The target was BLOC-1-related complex subunit 7 from Mandibulata.

Target sequence: MVVSASGASARNLFVESKLRLAERIQFNVNSAGSVARQIIRGSKSNDVLMHTARNFALQEYALENSETNLKRMASLATHLHVQMEALQK

Starting minibinder sequence: SDEELLQEQKDLLEVFEDILEDHSKDEGIVALVSRIYTVIKAQADELQVAINIDKIMNGEPPDDN

Co-folded model of the target and the binder:
Amino acid sequence: MVVSASGASARNLFVESKLRLAERIQFNVNSAGSVARQIIRGSKSNDVLMHTARNFALQEYALENSETNLKRMASLATHLHVQMEALQK
Amino acid sequence: SDEELLQEQKDLLEVFEDILEDHSKDEGIVALVSRIYTVIKAQADELQVAINIDKIMNGEPPDDN
Repeated sequence: MVVSASGASARNLFVESKLRLAERIQFNVNSAGSVARQIIRGSKSNDVLMHTARNFALQEYALENSETNLKRMASLATHLHVQMEALQK
Repeated sequence: SDEELLQEQKDLLEVFEDILEDHSKDEGIVALVSRIYTVIKAQADELQVAINIDKIMNGEPPDDN
């Protein structure tokens, strides 16, 4: 049972979204770093390259979702800024 | 911290830029690295926006530097 949040709904959504973003970023940084080390070492396994390419191609579809998320976050930031200015009056 | 993670992304993007220069004639490496670069760059932009929102939520105006 959920009691209505006291006007923190946007804040809760932002906190959750940022946590998920940070998790995805950390995973991708680790995977990309592994690929970079393999390339620098001169190790080019076709199976590893294809597996990595497929994983990042799937995340490339998220580029449109990332643009939508950036627009949502920018709108939220603008809304919060206006509220802060109104309170300062 | 989010700023440390963003710096890790920026450092990694620089490594990939060097790889692209060093391997510019290897079409397979260029295609793979370009795809990874695109994803990492888009996520870095998203993280920067999230950092700016944190500043706003802490009562700071957005920083448009």

All structures and effects described here came from a prediction model, and real binding may differ.

The first variant changed the starting design, which served as the baseline, by Gln9→Tyr in the binder's first helix. The glutamine had rested against target Ile25. Predicted affinity fell. The tyrosine kept that contact, reached Val29 and hydrogen-bonded to Asn28, while binder Ile40 lost touch with Asn28. The ring may have crowded a spot that the second helix already served.

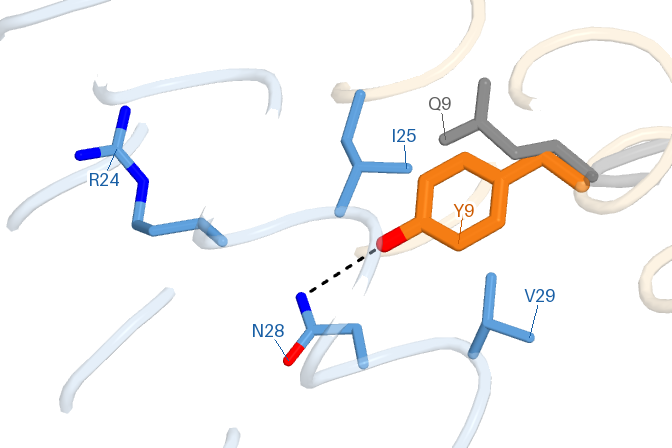
Gln9→Tyr beside target Ile25, Asn28 and Val29, with the old side chain in gray, the new one in orange and target residues in blue. The close-ups each come from a single predicted structure, whose polar contacts are dashed; the text goes by what most predictions agree on, which may be fewer bonds.

Phe16→Asn, Arg35→Asp and Ile36→Leu were tested together. Phe16 had lain against target Ala32 and Ala36, Arg35 had touched Phe56 and Ala57 and formed a salt bridge with Glu60, and Ile36 had met Ala32, Val35 and Phe56. Predicted affinity hardly moved, and the baseline stayed. Leu36 kept the same partners, but Asn16 only grazed Ala36 and Asp35 made no lasting contact. The lost interactions may have been dispensable, although opposing effects could have canceled.

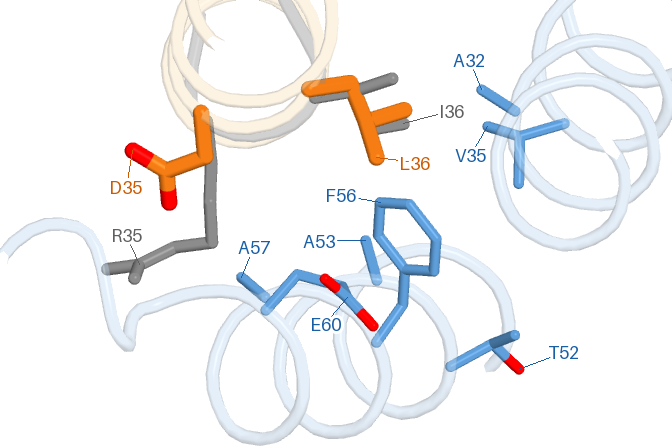
Ile36→Leu and Arg35→Asp near target Ala32, Val35, Phe56 and Glu60.

Ala50→Tyr enlarged a second-helix residue that had touched target Phe14 and Lys18. This left predicted affinity about level, and the mutation was not kept. The tyrosine added Leu21 and a hydrogen bond to Ser17, while binder Leu5 lost target Gln26. There was evidently room for a ring, but filling it brought no clear benefit in this background.

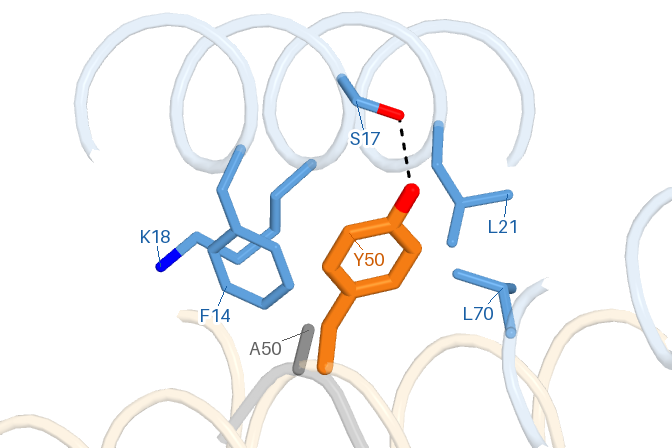
Ala50→Tyr among target Phe14, Ser17, Lys18 and Leu21.

Ile56→Met altered a binder residue that had no stable partner on the target. Predicted affinity was essentially unchanged, so the isoleucine stayed. The longer methionine reached target His81, but a flexible contact at the edge of the interface was probably worth little.

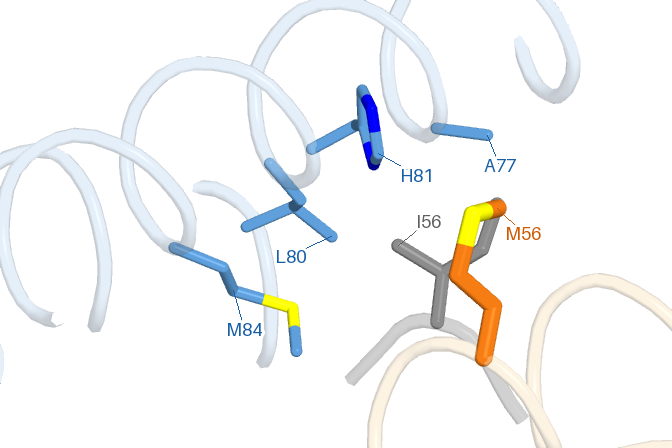
Ile56→Met near target Leu80 and His81.

The next variant combined Phe16→Leu, Glu46→Gln and Met57→Leu. Phe16 had covered target Ala32 and Ala36, Glu46 had touched Leu21 and Leu70 and hydrogen-bonded to Ser66, and Met57 had lain against Arg11 and Phe14. Predicted affinity rose, and all three mutations entered the baseline.

Leu16 only brushed Ala36. Gln46 stayed against Ser66 and Leu70 and hydrogen-bonded to the backbone of target Leu63, which binder Ala42 now touched too. Leu57 extended its contacts to Ala77 and Leu80. Removing a negative charge near target Glu67 may have helped, as may the wider nonpolar contact, but this variant could not separate the contributions.

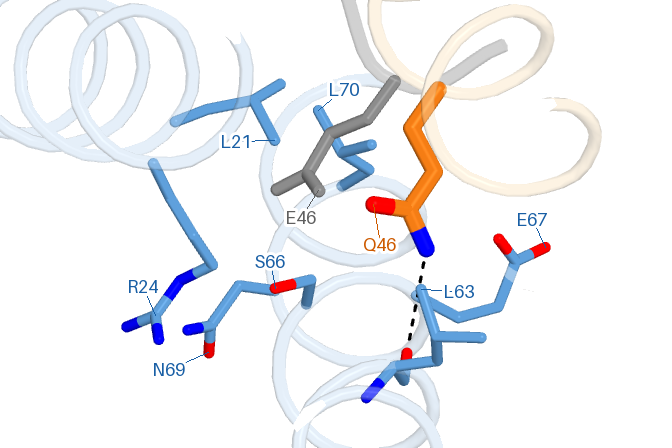
Glu46→Gln beside target Leu63, Ser66, Glu67 and Leu70.

Leu16→Ile, Val39→Thr and Gln46→Ile followed as a set. Leu16 had skimmed target Ala36, Val39 had sat against Phe56, Gln59 and Glu60, and Gln46 had touched Ser66 and Leu70 while bonding to the Leu63 backbone. The result was a fall in predicted affinity. Ile16 had no persistent contact, Thr39 retained only Phe56, and Ile46 met Leu21, Leu63 and Glu67 without a hydrogen bond. Either the more polar residue at 39 or the lost bond at 46 could have been costly, but neither was isolated.

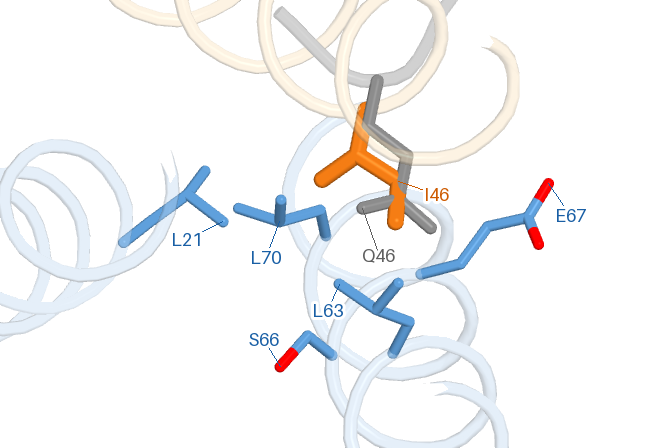
Gln46→Ile among target Leu21, Leu63, Ser66, Glu67 and Leu70.

Leu57→Met restored the original residue where the leucine had touched target Arg11, Phe14, Ala77 and Leu80. Predicted affinity held steady, and the baseline kept leucine. Methionine contacted only Arg11 and Phe14. Either nonpolar side chain seemed adequate, which suggested that the earlier gain owed more to the mutations at 16 or 46.

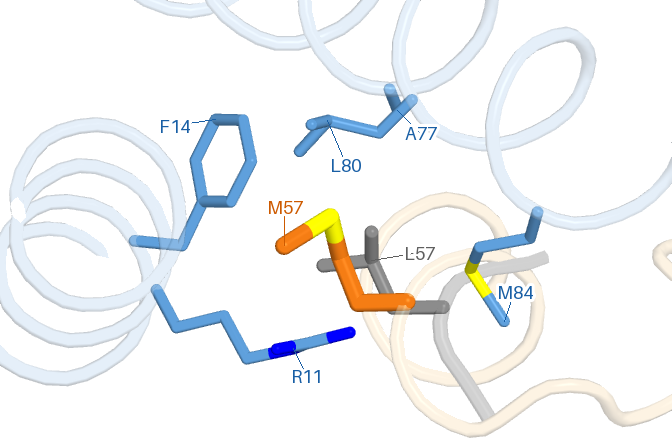
Leu57→Met near target Arg11, Phe14, Ala77 and Leu80.

Leu47→Phe placed a ring where the binder's leucine had touched target Ile25. No clear change in predicted affinity followed, and the mutation was set aside. Phenylalanine also reached Lys18, Leu21 and Ala22, but binder Asp2 no longer lay against Lys18, and Val39 lost target Glu60. The gains and losses may have balanced.

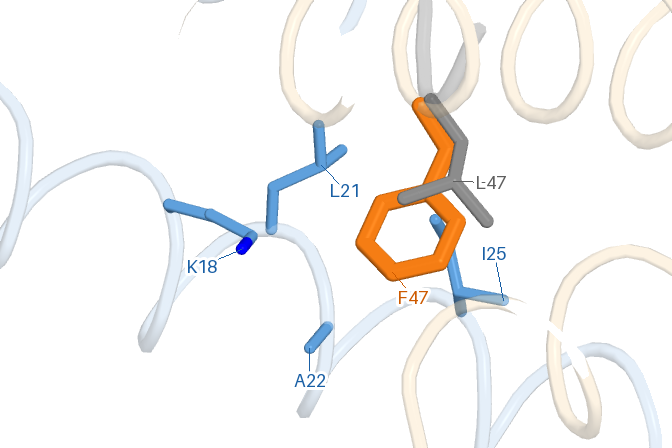
Leu47→Phe beside target Lys18, Leu21, Ala22 and Ile25.

Ala50→Tyr was tried on the current baseline, where the alanine touched only target Lys18. Predicted affinity rose, and the tyrosine was carried forward. It contacted Phe14, Lys18 and Leu21 and hydrogen-bonded to Ser17 as before, but now also reached Leu70 and Met73. Binder Gln46 gained a hydrogen bond to target Glu67. The ring seemed to bridge two target helices, a fit that the intervening mutations may have made possible.

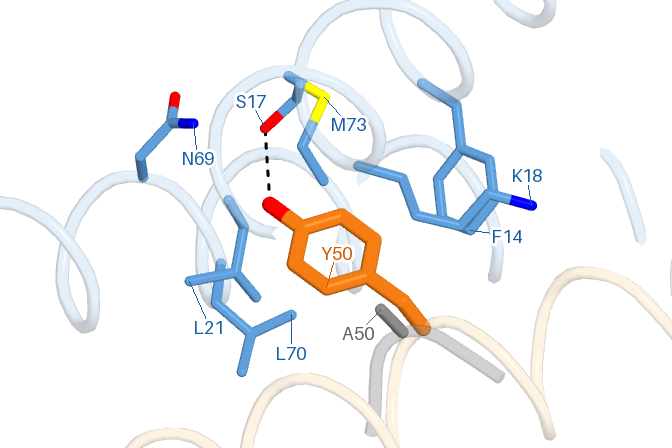
Ala50→Tyr among target Phe14, Ser17, Lys18, Leu21, Leu70 and Met73.

Gln43→Leu replaced a binder residue that had touched target Ile25 and hydrogen-bonded to Asn28. Predicted affinity fell sharply. Leucine contacted Arg24, Ile25, Asn28 and Leu63 but could not form the hydrogen bond, and binder Gln46 lost its bond to Glu67. Broader nonpolar contact apparently did not compensate for leaving Asn28 without this polar partner.

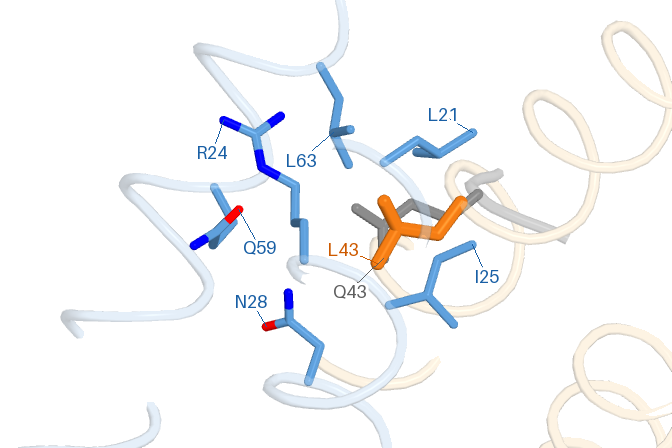
Gln43→Leu near target Arg24, Ile25, Asn28 and Leu63.

Gln43→Met put a flexible, unbranched side chain in place of the same glutamine, with its Ile25 contact and Asn28 bond. Predicted affinity fell, though less than with leucine. Methionine met the same target residues as leucine and likewise lacked the hydrogen bond. Its flexibility may have eased the fit, but both variants pointed to a need for the amide.

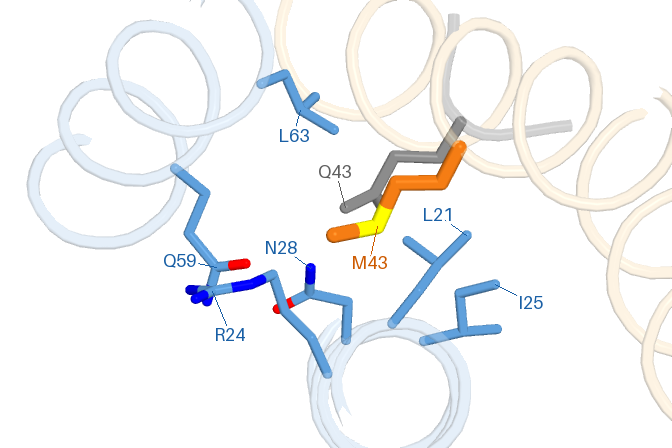
Gln43→Met near target Arg24, Ile25, Asn28 and Leu63.

Leu57→Asp introduced a charge where the leucine, in this baseline, only skimmed target Ala77, Leu80, His81 and Met84. A large fall in predicted affinity followed. Aspartate made only slight contact with Arg11, and binder Gln46 lost both Ser66 and its bond to Glu67. The leucine's light contacts did not explain so large an effect, though a carboxylate was probably ill suited to the largely nonpolar surroundings.

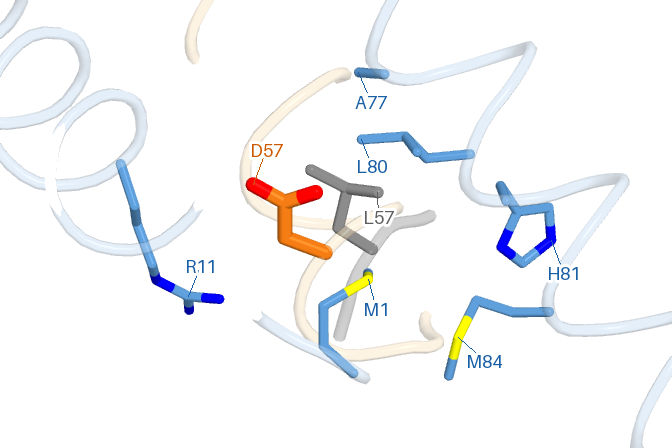
Leu57→Asp near target Arg11, Ala77, Leu80, His81 and Met84.

Glu8→Arg reversed the charge of a first-helix residue that had brushed target Gln26 and Val29. Predicted affinity went down. The arginine hydrogen-bonded to target Asn30, while the distant binder Gln46 lost contact with Ser66. These changes offered no clear explanation.

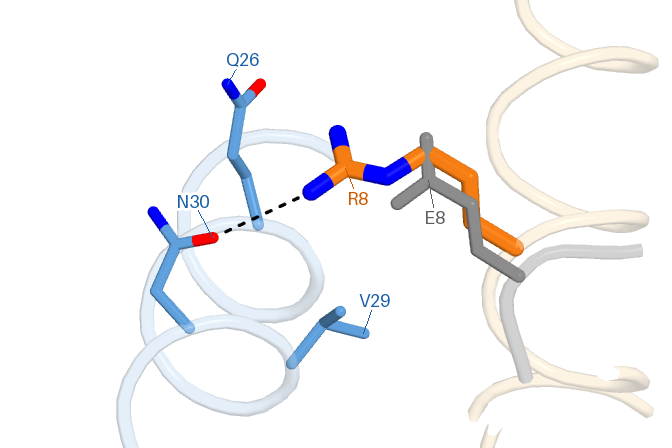
Glu8→Arg beside target Gln26, Val29 and Asn30.

Gln46→Arg replaced the glutamine that had touched target Ser66 and Leu70 and hydrogen-bonded to Glu67. Predicted affinity fell steeply. Arginine bonded to Ser66 and the Leu63 backbone but formed no salt bridge with Glu67, and binder Ala42 lost Leu63. A long, charged side chain may have been hard to accommodate between the target's leucines.

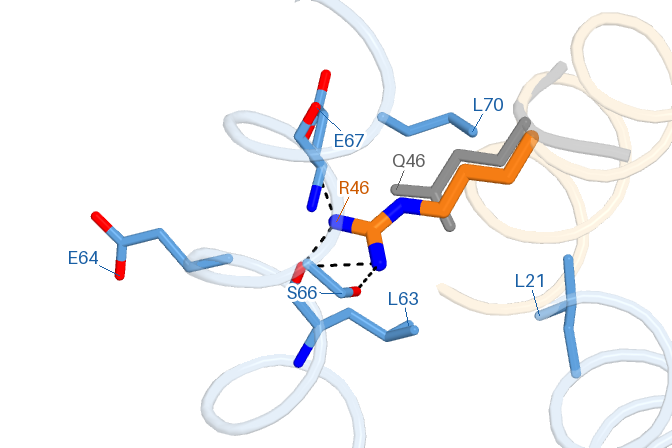
Gln46→Arg among target Leu63, Ser66, Glu67 and Leu70.

Ile53→Leu shifted the branch point of a binder side chain that lay against target Phe14, Ala74 and Ala77. Predicted affinity rose, and this variant became the baseline. Leucine kept the same partners, and binder Leu57 regained contact with Phe14. A better shape match or leucine's stronger preference for helices could have accounted for the gain.

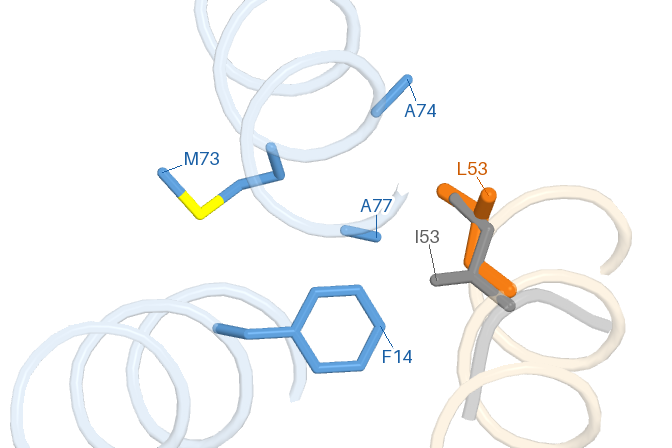
Ile53→Leu beside target Phe14, Ala74 and Ala77.

Leu57→Arg put a positive charge where the leucine had touched target Phe14, Ala77 and Leu80. Predicted affinity dropped far below the baseline. Arginine gave up those contacts and lay against target Arg11, bringing like charges together. Repulsion probably contributed, but since aspartate had also fared badly, the loss of a nonpolar side chain was the likelier common cause.

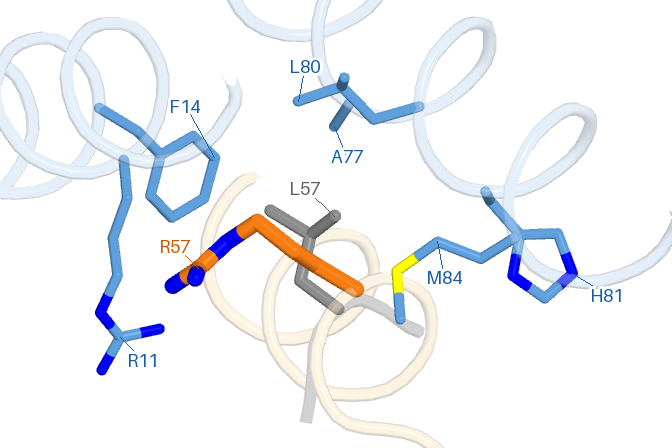
Leu57→Arg near target Arg11, Phe14, Ala77 and Leu80.

The best design carried Phe16→Leu, Glu46→Gln, Ala50→Tyr, Ile53→Leu and Met57→Leu. Its predicted affinity was far above that of the starting design, and its interface was modeled with confidence.

Final sequence: SDEELLQEQKDLLEVLEDILEDHSKDEGIVALVSRIYTVIKAQADQLQVYINLDKILNGEPPDDN

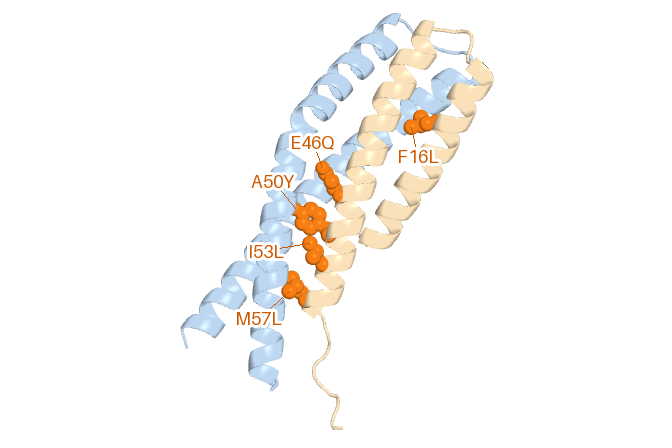
The final complex, with the target in pale blue, the binder in pale orange and the side chains that differ from the start as orange spheres.

Overall, the predictions favored a binder whose second helix combined nonpolar packing with well-placed neutral hydrogen bonds. Around target Phe14, they favored leucine at binder position 53, leucine or methionine at 57 and, in the later background, tyrosine at 50, bonding to Ser17 and reaching Leu70 and Met73. Glutamine was preferred at 43, facing target Asn28, and featured in the best designs at 46, facing Ser66 and Glu67.

The rest of the modeled interface was mostly not tested one residue at a time. Binder Leu5, Leu12 and Ile19 lined the target helix from Ala22 to Ile40, and Leu32, Ile36 and Val39 covered the stretch from Leu49 to Glu60. Binder Asp2 and Asp54 formed salt bridges with target Lys18, Asp26 with Lys44, and Arg35 with Glu60.

The predictions argued against a charge of either sign at binder position 57, nonpolar replacements at 43, arginine at 8 or 46, and tyrosine at 9. Added contacts alone, as with Phe47 or Met56, did not raise predicted affinity.